# Antibody Fv mutations against an Hpt domain protein

The target is an Hpt domain protein from Eubacteriales: MNVEECYTKIGGSYATAVRLFKTDERIIKYFKIMQKDTNLDVLCKALEQNDYETAFCAAHTLKGLALNMQFTALADEVSALTELLRPREANVNIMPLLSKTKQTYQTTLSYIDTCLESTERRSCCEYER

The starting Fv, numbered sequentially along each chain: VH: QVQLQQSGPRLVRPSQTLSLTCAISGDFKSPFLILWSWIRQSPSRGLEWLGRTISFFQILNDYAVSVKSRITVNPDTSRNQFTLQLNSVTPEDTALYYCARREEFYGDEDDVKEYWGQGTLVTVSS VL: QSALTQPASVSGSPGQSITISCTGTSSDVELLSYVSWYQQHPDKAPKVLLYEVSQRMSGVSSRFSGSKSGNTASLTISGLQAEDQADYHCSSDLLVTEVVFGGGTKLTVL

Every structure and every change in binding here comes from prediction, not measurement.

## Round 1: heavy-chain E104P

E104P seems to diminish predicted affinity sharply. In the starting design, our first baseline, CDR-H3 Glu104 forms a salt bridge with target Lys29 and a hydrogen bond to target Tyr30. Proline can make neither and also constrains the backbone. The variant has no reliable modelled pose, so either effect could be responsible.

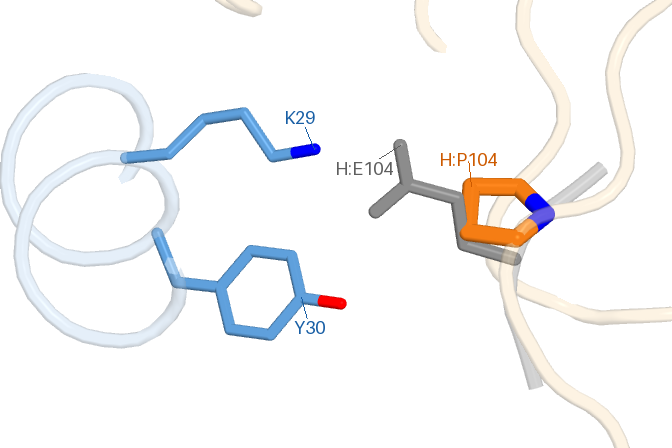
Heavy-chain E104P laid onto the baseline pose near target Lys29 and Tyr30, with the old side chain gray, the new one orange and target residues blue. Each close-up shows one of several predicted models, with close polar atoms joined by dashes; the discussion ignores those that don't recur across predictions.

## Round 2: light-chain E52Q

For the E52Q variant, the computed binding affinity declines steeply. Glu52 in CDR-L2 pairs with target Arg26 and Lys29. Glutamine keeps the shape but drops the charge, which suggests that this basic patch needs an acidic partner. The variant cannot be placed with confidence, so its contacts are unknown.

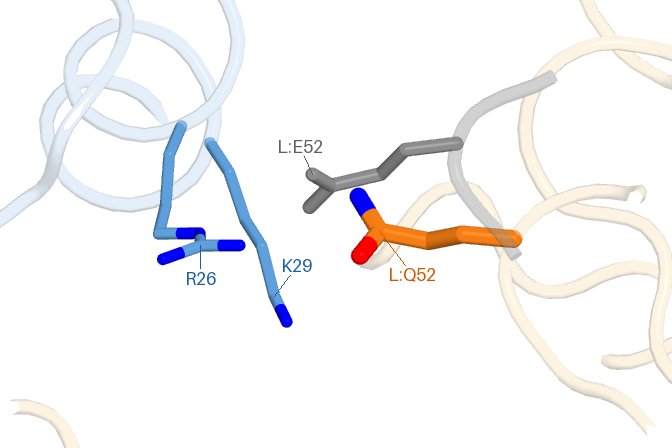
Light-chain E52Q with target Arg26 and Lys29.

## Round 3: heavy-chain E104Q

If E104Q were made, binding would be expected to suffer badly. Again no trustworthy pose emerges. Glutamine could in principle still hydrogen-bond to target Tyr30, and it lacks proline's backbone restriction, so the missing charge opposite target Lys29 is the likely problem.

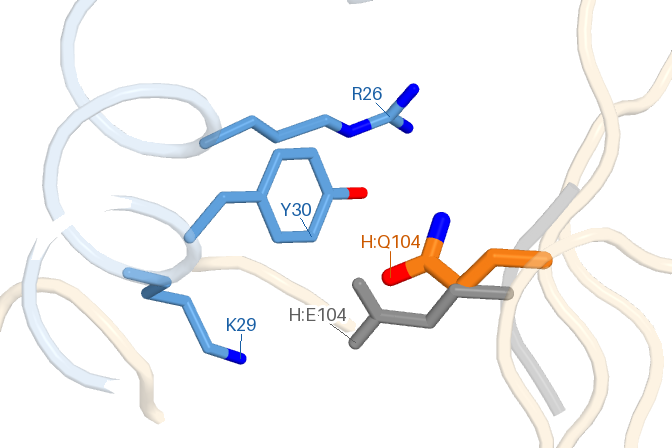
Heavy-chain E104Q with target Arg26, Lys29 and Tyr30.

## Round 4: heavy-chain E109S

E109S seems to leave predicted affinity intact. Glu109 in CDR-H3 only grazes target Lys22, and serine does the same. An acid that forms no salt bridge apparently contributes little. With nothing gained, the baseline keeps Glu109.

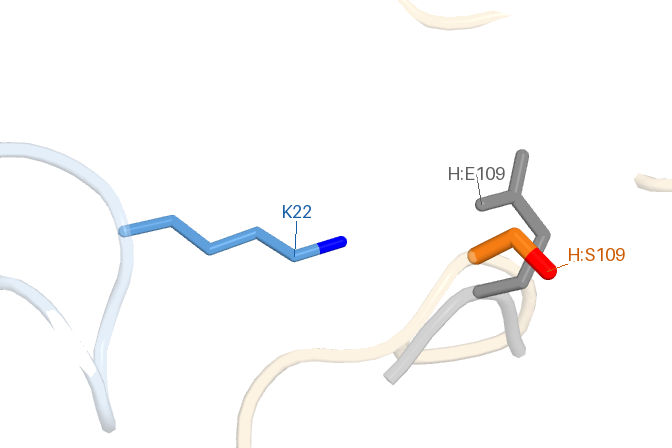
Heavy-chain E109S with target Lys22.

## Round 5: heavy-chain Q58R

For the Q58R variant, the modelled affinity declines. Gln58 in CDR-H2 hydrogen-bonds to the target backbone at Lys36 and Thr38, bonds to target Asn39 and rests against target Asp37. Arginine merely brushes Asp37 and Thr38, and heavy-chain Phe56 loses its contact with target Leu65. A positive charge near an aspartate looks attractive, but it probably cannot replace a well-fitted amide.

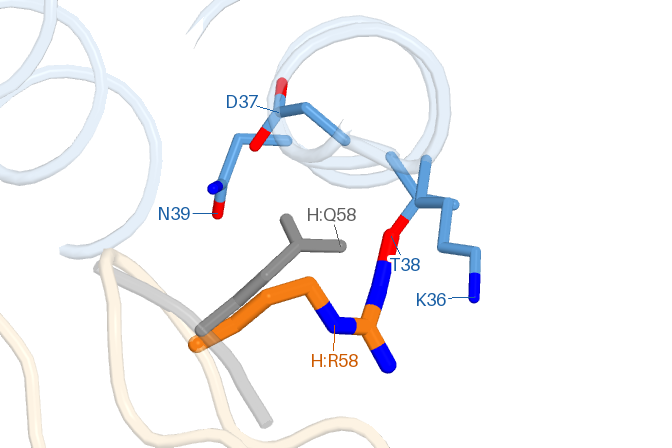
Heavy-chain Q58R with target Lys36, Asp37, Thr38 and Asn39.

## Round 6: heavy-chain F57M

With F57M, binding is predicted to be compromised. The ring of CDR-H2 Phe57 lies along a target helix, covering Gly64, Leu65 and Asn68. Methionine reaches only the first two. Glycine leaves a flat spot on a helix, which a broad, rigid ring plausibly covers better than a flexible chain does.

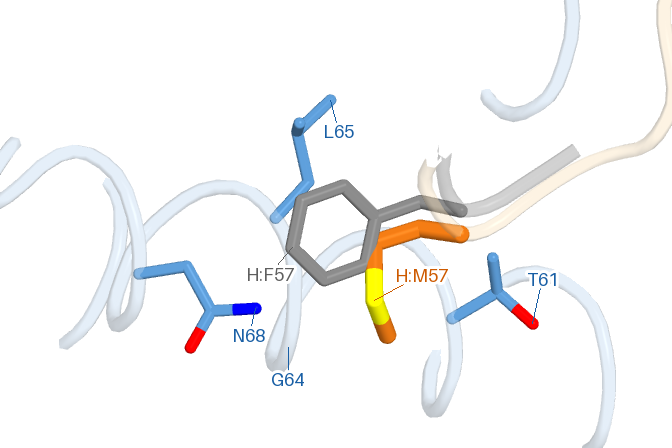
Heavy-chain F57M with target Thr61, Gly64, Leu65 and Asn68.

## Round 7: heavy-chain G107F

G107F appears to leave computed affinity about where it is. Gly107 in CDR-H3 makes a backbone-to-backbone hydrogen bond with target Leu20. Phenylalanine keeps that bond and adds packing against target Leu20 and Lys22, with no evident benefit. The backbone may be what matters here, and the baseline retains glycine.

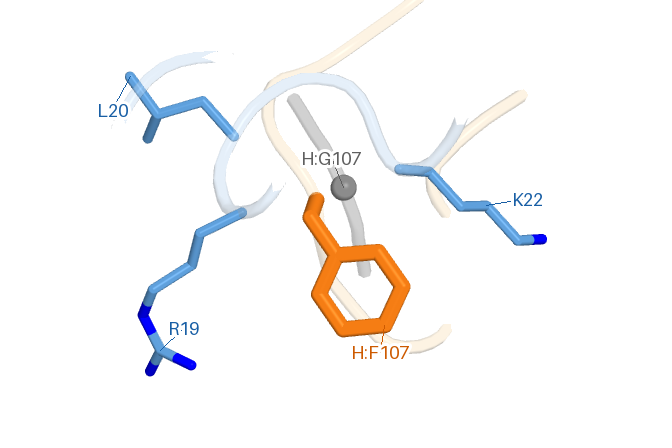
Heavy-chain G107F with target Arg19, Leu20 and Lys22.

## Round 8: heavy-chain E104D

For the E104D variant, the predicted affinity declines, though less than with proline or glutamine. Aspartate keeps the hydrogen bond to target Tyr30 but, being one methylene shorter, misses the salt bridge to target Lys29. Light-chain Glu52 also loses its bridge to that lysine, and heavy-chain Phe56 comes off target Leu65. Together, the three substitutions suggest that both charge and reach matter at position 104.

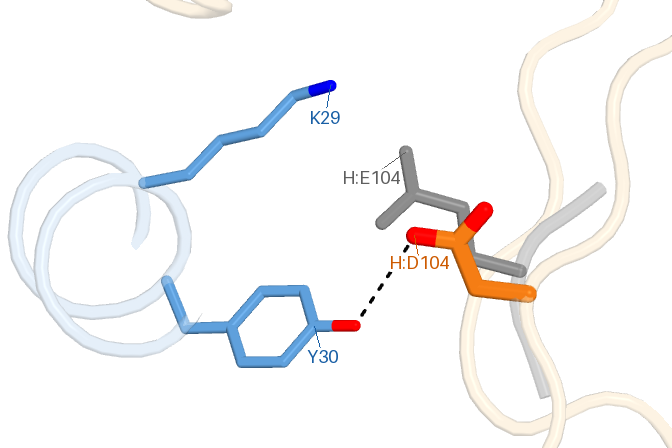
Heavy-chain E104D with target Lys29 and Tyr30.

## Round 9: light-chain V96F

If V96F were made, binding would be expected to improve. Val96 in CDR-L3 touches only target Lys32, whereas phenylalanine spreads across target Lys32, Ile33 and Lys36. The long hydrocarbon stems of lysines can form a nonpolar surface with a neighboring isoleucine, and covering it probably explains the gain. The improvement comes even though light-chain Glu52 loses its salt bridge to target Lys29. V96F joins the baseline.

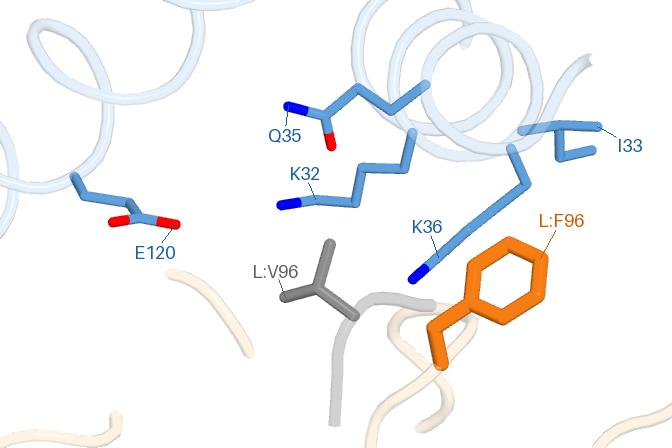
Light-chain V96F with target Lys32, Ile33, Gln35, Lys36 and Glu120.

## Round 10: heavy-chain F57I

F57I seems to diminish modelled affinity relative to the new baseline. On the target helix, isoleucine keeps Leu65 and picks up Thr61 but gives up Gly64 and Asn68. New contacts from heavy-chain Leu33 to target Ile33 and from heavy-chain Tyr106 to target Asn68 do not make up the difference. As with methionine, hydrophobicity alone appears to be no substitute for the ring, so Phe57 stays.

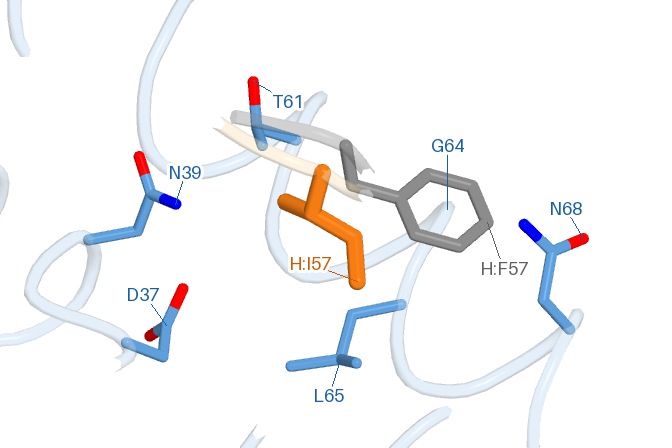
Heavy-chain F57I with target Asp37, Asn39, Thr61, Gly64, Leu65 and Asn68.

## Round 11: heavy-chain D111G

For the D111G variant, the computed affinity holds steady. Asp111 in CDR-H3 forms salt bridges with target Lys22 and Arg26, while glycine makes no lasting contact. The contacts alone do not explain this tolerance, although ion pairs often barely repay the cost of shedding water. The baseline keeps Asp111.

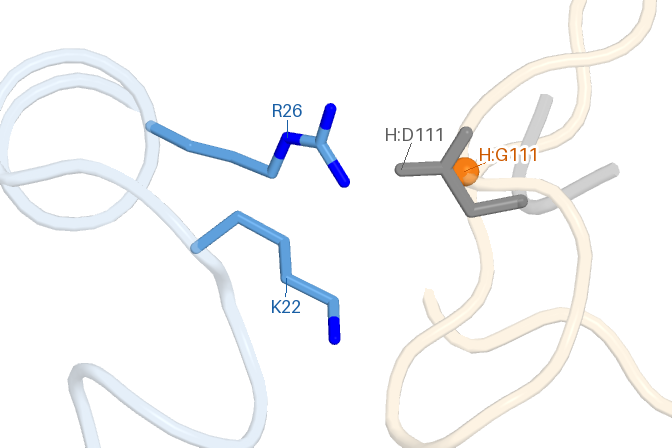
Heavy-chain D111G with target Lys22 and Arg26.

## Round 12: light-chain L95I

With L95I, binding is predicted to improve. Leucine and isoleucine at this CDR-L3 position both sit against target Lys29 and Ile33, and in the variant heavy-chain Leu33 also meets target Ile33. Moving the side-chain branch closer to the backbone may let both chains settle more snugly around that residue. L95I is carried forward alongside V96F.

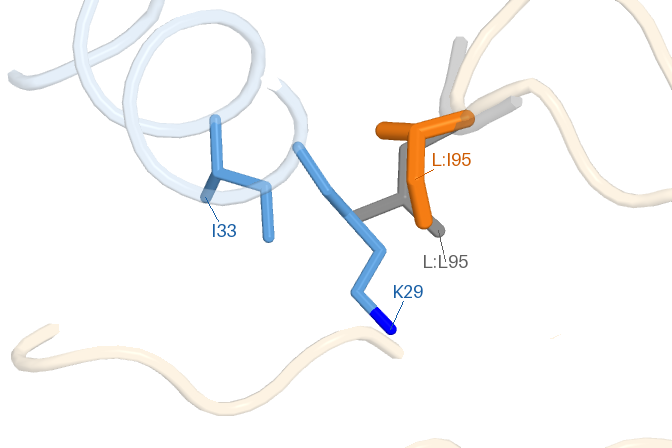
Light-chain L95I with target Lys29 and Ile33.

## Round 13: light-chain L94W

L94W seems to leave predicted affinity unchanged. Leu94 in CDR-L3 hardly reaches target Lys32. Tryptophan presses against it, but the salt bridge between that lysine and light-chain Glu30 disappears. The two effects may cancel, and the mutation is not kept.

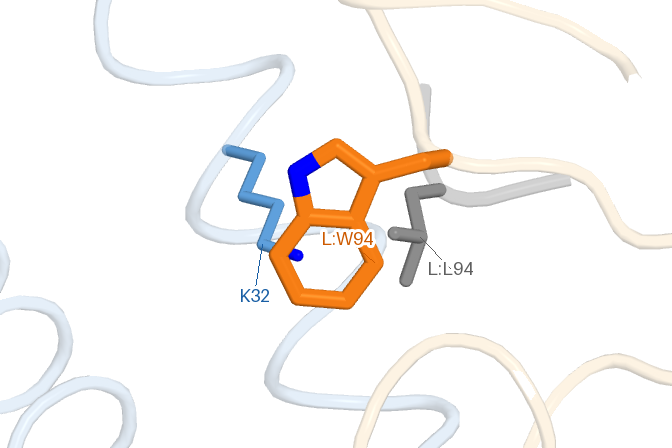
Light-chain L94W with target Lys32.

## Round 14: heavy-chain Y106I

For the Y106I variant, the modelled affinity improves. Tyr106 in CDR-H3 contacts target Leu20, Phe21 and Asn68, with a hydrogen bond to the last. Isoleucine retains only the Phe21 contact, while heavy-chain Phe57 gains one with target Thr61. The local contacts do not account for the gain, but a smaller side chain might give Phe57 room to seat better on its helix. Y106I enters the baseline.

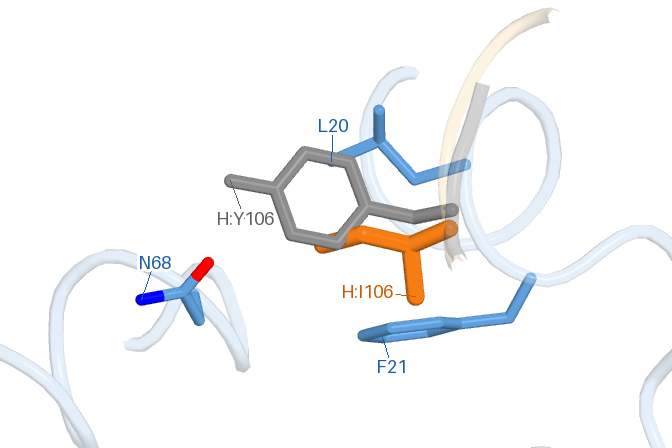
Heavy-chain Y106I with target Leu20, Phe21 and Asn68.

## The final design and what the target wants

The best design combines light-chain V96F and L95I with heavy-chain Y106I, and it is predicted to bind far better than the start, with a confidently modelled interface.

Its sequence: VH: QVQLQQSGPRLVRPSQTLSLTCAISGDFKSPFLILWSWIRQSPSRGLEWLGRTISFFQILNDYAVSVKSRITVNPDTSRNQFTLQLNSVTPEDTALYYCARREEFIGDEDDVKEYWGQGTLVTVSS VL: QSALTQPASVSGSPGQSITISCTGTSSDVELLSYVSWYQQHPDKAPKVLLYEVSQRMSGVSSRFSGSKSGNTASLTISGLQAEDQADYHCSSDLIFTEVVFGGGTKLTVL

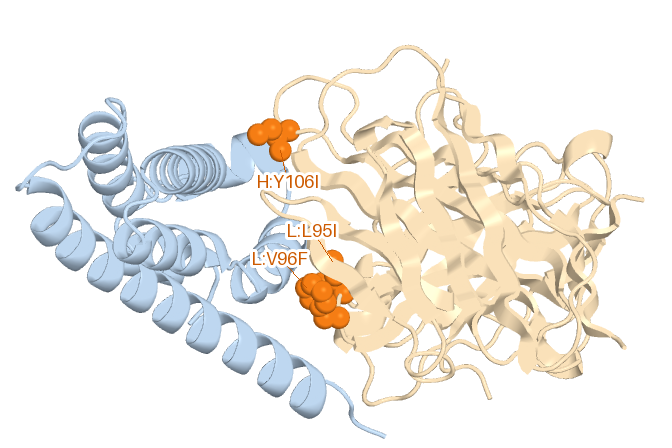
The whole final complex, with the target pale blue, the binder pale orange and the side chains that differ from the start as orange spheres.

The predictions favor acids facing the target's basic helix: a full-length glutamate at heavy-chain 104 for target Lys29 and Tyr30, and another at light-chain 52, which ends up paired with target Arg26. They also favor glutamine at heavy-chain 58, bonding to the target backbone, and an aromatic ring at heavy-chain 57, lying over target Gly64, Leu65 and Asn68.

The predicted gains come from nonpolar fit. Isoleucine at light-chain 95 and phenylalanine at 96 cover target Ile33 and its flanking lysines, and a compact isoleucine at heavy-chain 106 meets target Phe21. Heavy-chain Phe32, Leu33, Ile54 and Phe56 complete the modelled packing around target Tyr30 and Ile33, though no mutation tests them.

The predictions argue against neutralizing either key glutamate, shortening heavy-chain Glu104, putting arginine at heavy-chain 58 or making heavy-chain 57 aliphatic. Added bulk at heavy-chain 107 or light-chain 94 makes little computed difference, as does removing the acid at heavy-chain 109 or 111, so the presence of a contact is by itself a poor guide to its worth.